# A helical minibinder for a Streptomyces Knr4/Smi1-like protein

The binder covers a largely acidic surface on a Knr4/Smi1-like domain-containing protein from Streptomyces. This surface includes a turn with exposed backbone, a hydrophobic patch and a C-terminal tail rich in carboxylates.

Target sequence: MSIEFETTGPGADAALLAAFEGRTGLRIPVACRQLLHRHNGGELPSNFLDTPTGRDVGVGVTEMLGVDTGDDCDIEVRLRELRGRAPDWFLPLFDAECGNVVGVSVSDSDEGRVYFWDHEREGTGRAVVEVADTLDAFMESLRPVDDWDDEDN

Starting binder, 94 residues: SKAAEDALWKFLMAIDNENMKAKSKEEHQAVYKKYFDAYGVTGQNKQFLVKVLKEMNAAKSVEEKREVFMRYFGNDEWKLESFARMVARGLRRQ

All structures and effects on binding described here are computed predictions, not laboratory measurements. Each candidate adds swaps to the template, meaning the best design so far, and is compared with it. Swaps always refer to the binder.

## The target's turn and tail

The first candidate is K25M/F83W. Binder K25, on helix 2, grazes target E151, while F83, on helix 5, rests against target C98 in the turn. The pair is expected to reduce affinity. No reliable bound structure emerges, so crowding of the turn by the larger tryptophan is only a possibility.

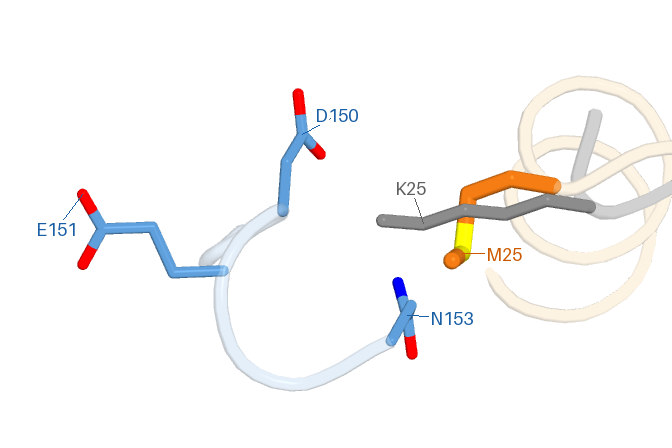
K25M beside target D150, E151 and N153, with the old side chain gray, the new one orange and target residues blue. Here and below, any dashes link polar atoms that lie close in one sampled model; some don't hold up in repeat predictions, and the text doesn't count them.

G43R/N45E alters the start of helix 3. Binder G43, in the preceding loop, lightly touches target E97, and N45 lies against E97 while hydrogen bonding to the target's C98 backbone. This candidate is expected to be a much weaker binder. Its placement is uncertain, but arginine may not fit where glycine sits, and glutamate could repel target E97.

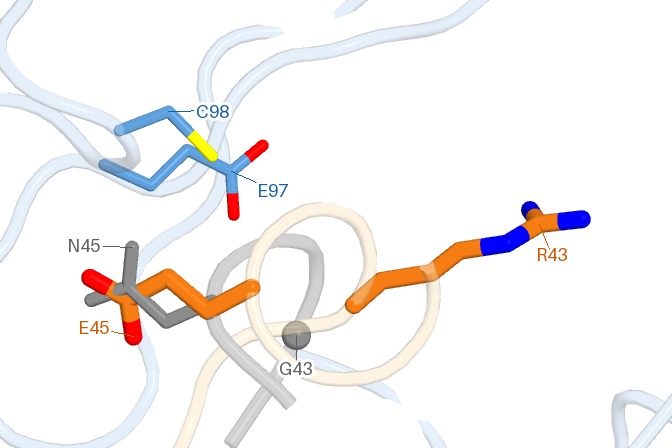
G43R and N45E with target E97 and C98.

In F36W/G43Q/Q44T, the same glycine changes along with binder F36, which contacts target W148, and Q44, which touches target V59 and E97 and hydrogen bonds to the G58 backbone. A large loss of affinity is expected. The new contacts cannot be assigned with confidence, although a short, branched threonine would plausibly lack glutamine's reach.

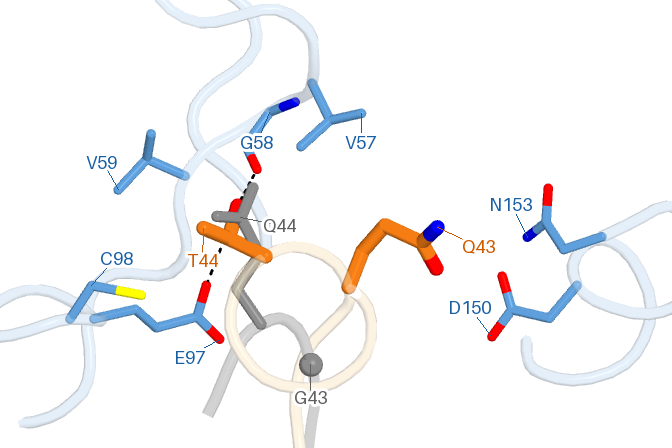
G43Q and Q44T near target V57, G58, V59 and E97.

N45K/V50H replaces the asparagine bonded to target C98 and a helix 3 valine that brushes target N153. The swaps are expected to reduce affinity sharply, and they yield no dependable pose. Both charges have now fared poorly at binder position 45, suggesting that hydrogen bond geometry matters more than charge, though neither is tested alone.

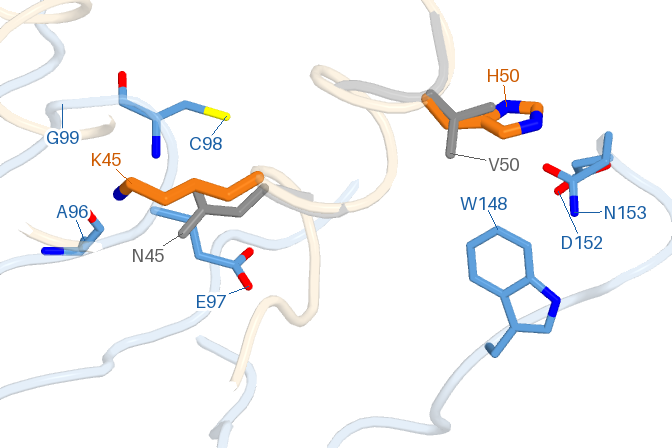
N45K and V50H laid onto the template's pose, with target E97, C98, W148 and N153.

N45Y/K79L puts an aromatic ring at that same contact with the turn and removes the helix 5 lysine that forms a salt bridge with target E120. The result is expected to be a weaker binder. Leucine cannot keep the bridge, but without a trustworthy complex its cost cannot be separated from that of tyrosine.

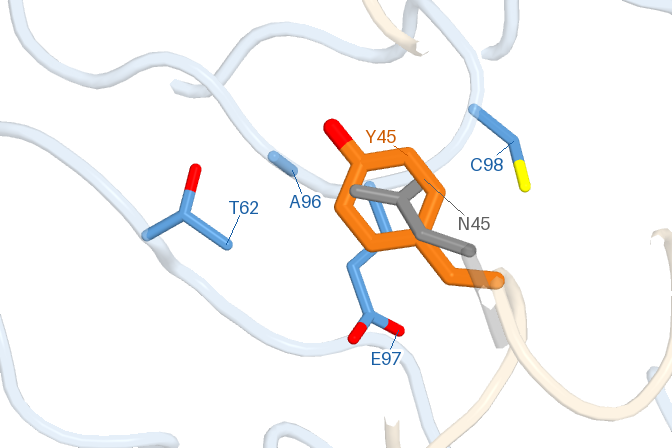
N45Y with target T62, A96, E97 and C98.

## The hydrophobic patch

Q29Y/N45Y/W78S combines that tyrosine with swaps at binder Q29, which touches target N153, and W78 on helix 5. The tryptophan spreads across target R78, E81, L82, R85, W117 and H119 and hydrogen bonds to the G99 backbone. Affinity is expected to fall steeply, and the binder's position is unresolved. Small, polar serine may leave the patch uncovered, though either tyrosine could contribute.

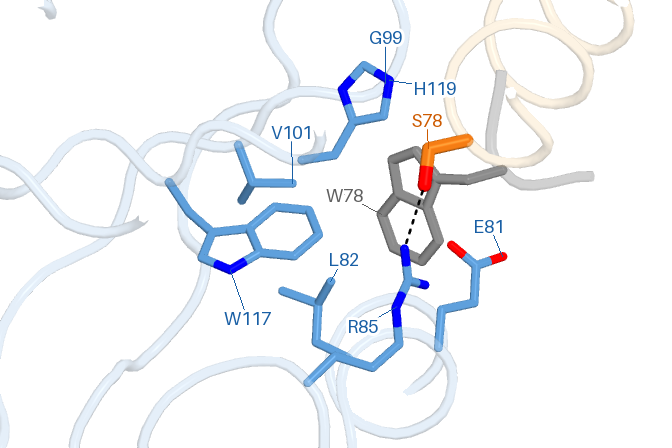
W78S among target E81, L82, R85, G99, W117 and H119.

M70E/W78M gives the same tryptophan a different replacement and changes a helix 4 methionine that has no steady target contact. This pair is expected to enhance affinity, and it becomes the template. Binder M78 lies against target L82 and W117, while E70 stays out of the interface. A flexible, nonpolar chain may suit the patch despite losing the hydrogen bond, but neither swap is isolated.

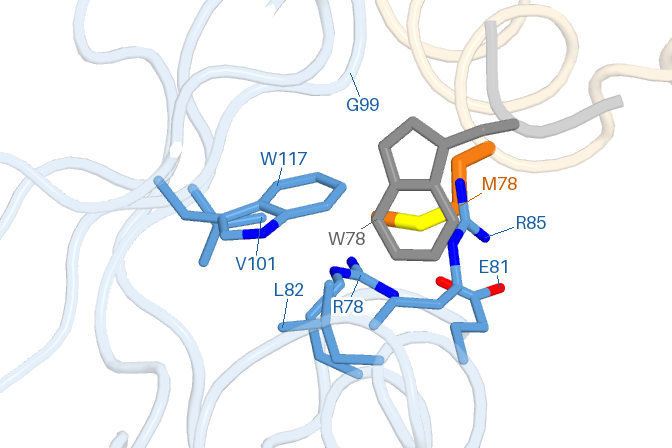
W78M with target L82, V101, W117 and their neighbors.

## Helices 2 and 3 and the facing loops

K33R/Q44K/R89L spans three helices. Binder K33 skims target W148, Q44 now hydrogen bonds to target R55, and R89 forms a salt bridge with target E63. The candidate is expected to be a far weaker binder, with no convincing bound arrangement. Lysine could repel target R55, and leucine offers no charge to pair with E63.

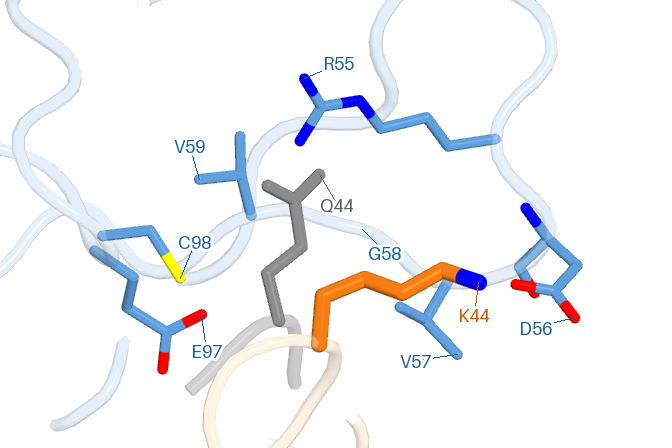
Q44K laid onto the template's pose, near target R55, V57, V59 and E97.

K46R/Q47E changes neighbors on helix 3, where K46 leans on target W148 and Q47 only just reaches target D56 and V57. A stronger binder is expected, and both swaps join the template. Binder R46 keeps the tryptophan contact, and E47 gains a salt bridge with target R55, a plausible source of the improvement. Farther away, binder R89 adds a bridge to target E6 and hydrogen bonds to the L44 and T62 backbones.

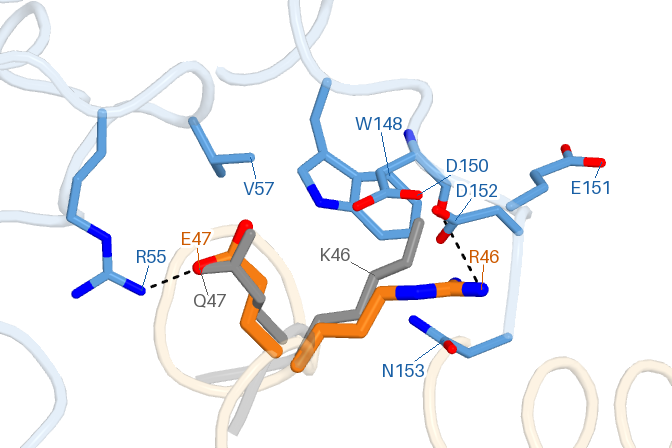
K46R and Q47E with target R55, V57, W148 and D152.

On helix 2, A30K/Y32R replaces an alanine with no lasting target contact and a tyrosine that grazes target N153. Affinity is expected to stay about the same, so the template is retained. Binder K30 finds no partner, whereas R32 bridges to target D150 and D152. Such pairs may barely repay the cost of taking charged groups out of water.

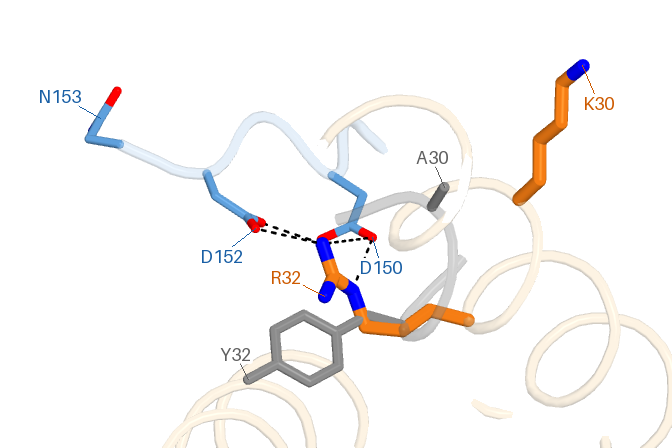
A30K and Y32R with target D150, D152 and N153.

Next comes G43A/V50R/E77L. Binder G43 lightly touches target F48, V57, G58, E97 and W148, V50 meets target N153, and E77 has no regular partner. Together the swaps are expected to reduce affinity greatly, and no reliable complex is obtained. With so many neighbors around the glycine, even an added methyl group may be too much, although the other swaps could also be responsible.

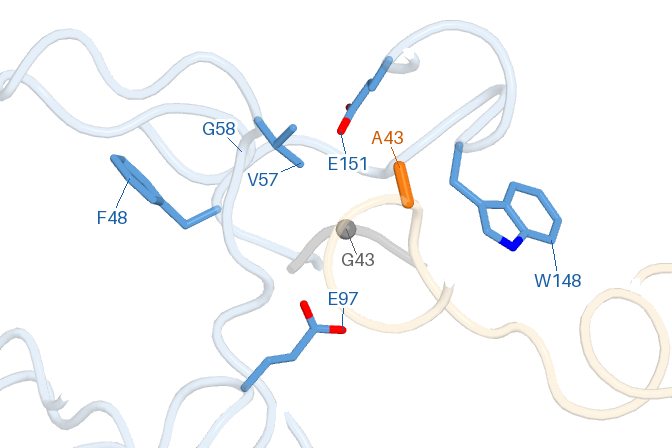
G43A amid target F48, V57, G58, E97 and W148.

E47D/F83H shortens the acid paired with target R55 and puts a more polar ring against target C98. This candidate is expected to bind more weakly. Binder D47 loses the salt bridge and merely brushes target V57, suggesting that aspartate is too short. Binder H83 still contacts the turn, but N45 loses its hydrogen bond there, which may add to the cost.

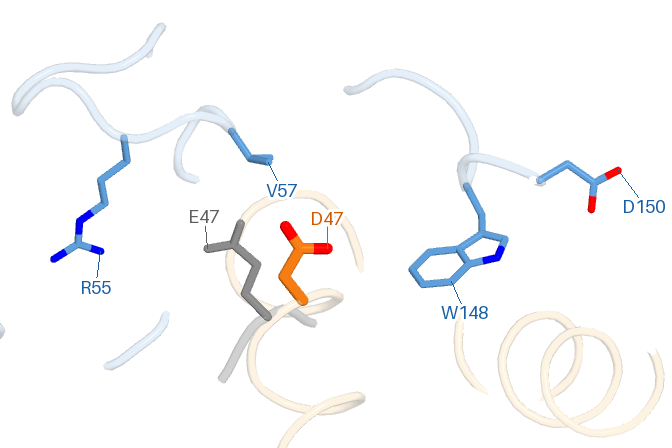
E47D with target R55, V57, W148 and D150.

In Q29L/T42K/K79N, the original glutamine skims the target's tail, the loop threonine rests on target F48 and V145, and the lysine pairs with target E120. A much weaker binder is expected. Binder L29 reaches target W148 and D150, but K42 keeps only F48, N79 loses the bridge, and binder D76 no longer lies against target H119. These losses apparently outweigh the new tail contacts.

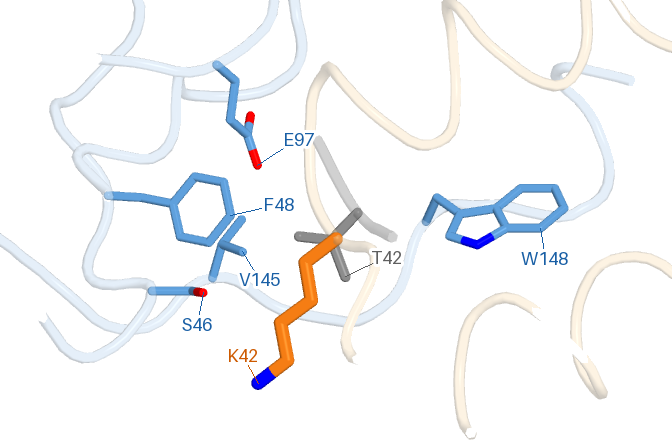
T42K with target S46, F48, E97, V145 and W148.

Y32R/E77A revisits the tyrosine near target N153 and removes a helix 5 glutamate that lacks steady contacts. No appreciable change in affinity is expected, and neither swap is kept. This time binder R32 only grazes target D152 and N153, while A77 remains unengaged, so the earlier salt bridges to the tail seem easily lost.

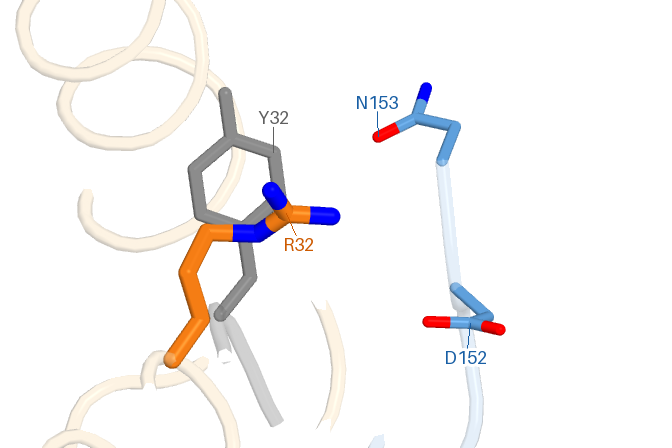
Y32R beside target D152 and N153.

## The face of helix 5

M78W/F83L restores tryptophan where methionine touches target E81, L82 and W117, and removes the ring beside target C98. The combination is expected to reduce affinity substantially. Binder W78 regains broad contacts and its bond to target G99, but L83 makes no steady contact and S82 loses its hydrogen bond to the target's C98 backbone. Poorer support of the turn probably contributes, alongside any cost of giving up methionine.

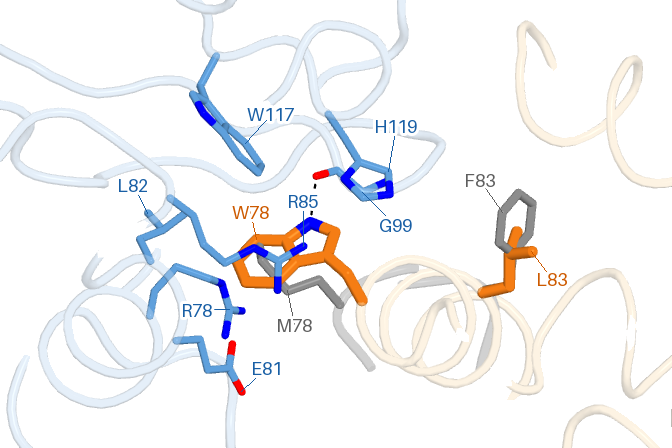
M78W and F83L with target E81, L82, G99, W117 and H119.

E47Y/R85N replaces the partner of target R55 and an arginine that bridges target E63, D72 and D95. The candidate is expected to be a far weaker binder. Binder Y47 settles against target V57, N85 offers only a hydrogen bond to target D72, and R89 loses its bonds to target E6 and L44. Neutral side chains appear to be poor substitutes for these complementary charges.

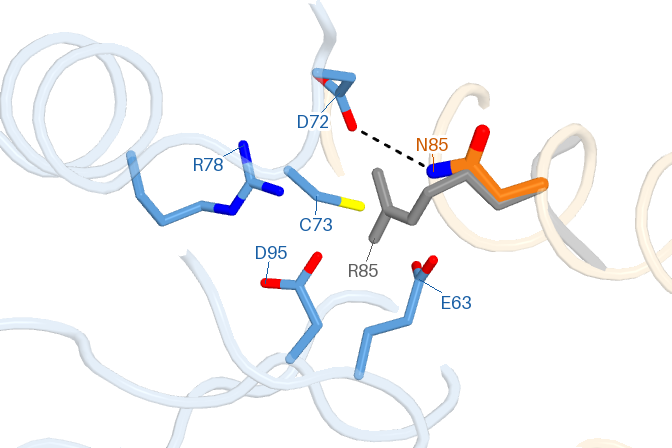
R85N with target E63, D72, R78 and D95.

## The rim along the target's tail

A4D/Y32R/D37M changes the tyrosine that brushes target N153, plus residues on helices 1 and 2 with no steady target contact. These swaps are expected to enhance affinity, and all enter the template. Binder R32 now hydrogen bonds to the target's N153 backbone, while K33 gains contact with target W148 and K79 with target C98. Binder D4 and M37 stay outside the interface. Since Y32R makes little difference in its earlier pairings, they may help indirectly, but the contacts do not show how.

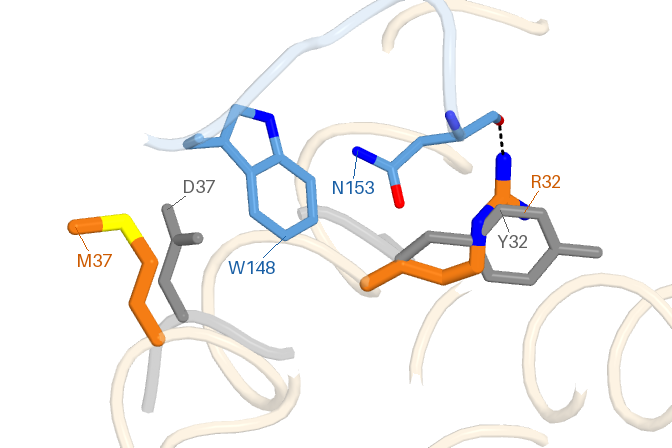
Y32R and D37M with target W148 and N153.

Q44H/E47R replaces the glutamine that lies along target R55, V57, G58 and V59 and bonds to the V57 backbone, and it reverses the charge facing R55. Affinity is expected to drop sharply. Binder H44 contacts target V59, E97 and C98 but lacks the bond to V57, while R47 pairs with target D152 instead of R55. The new bridge seems unable to make up for a looser hold on this target loop.

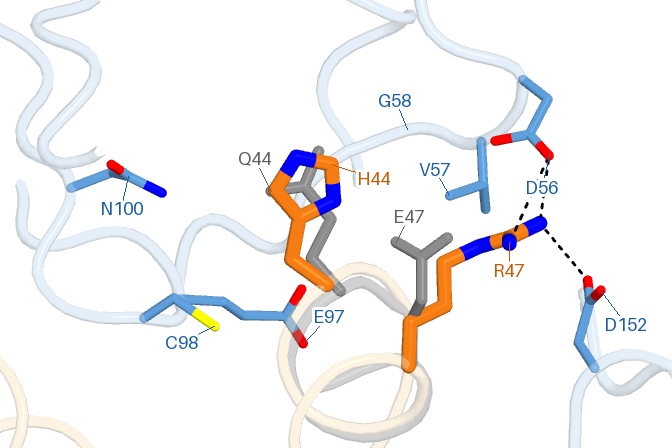
Q44H and E47R with target V57, G58, E97, C98 and D152.

## The whole interface

The best design carries A4D/Y32R/D37M/K46R/Q47E/M70E/W78M. It is expected to be a much stronger binder than the starting design, and its interface is predicted with confidence.

Final sequence: SKADEDALWKFLMAIDNENMKAKSKEEHQAVRKKYFMAYGVTGQNREFLVKVLKEMNAAKSVEEKREVFERYFGNDEMKLESFARMVARGLRRQ

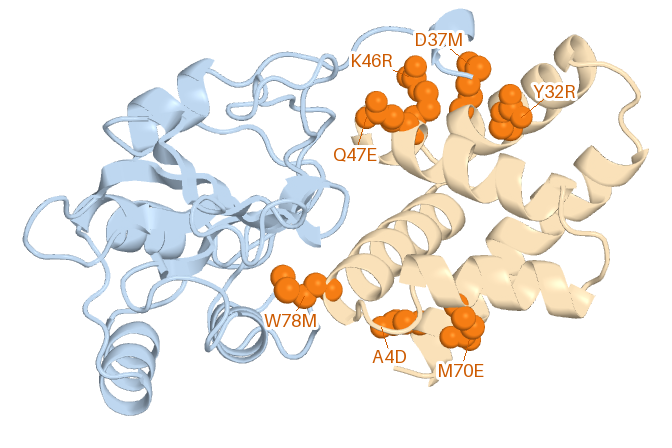
The final complex, with the target pale blue, the binder pale orange and side chains that differ from the start as orange spheres.

Because every candidate combines swaps, preferences at single positions remain inferences. On binder helix 5, the predictions favor methionine at 78 against target L82 and W117, phenylalanine at 83 against target C98, and serine at 82 bonding to the turn's backbone. Around these they favor positive charge, with binder K79 facing target E120, R85 facing target E63, D72 and D95, and R89, R92 and R93 covering the area around target E6 and E43.

At the start of helix 3, the predictions favor glycine at 43, the amides Q44 and N45 for hydrogen bonds to the target backbone, and a glutamate at 47 long enough to reach target R55. Binder K33, F36 and R46 supply long or aromatic side chains around target W148.

The computed results argue against enlarging binder G43, replacing those amides or F83, shortening or reversing the acid at 47, and neutralizing the basic residues at 79, 85 and 89. Extra salt bridges to the target's tail do not by themselves promise higher predicted affinity.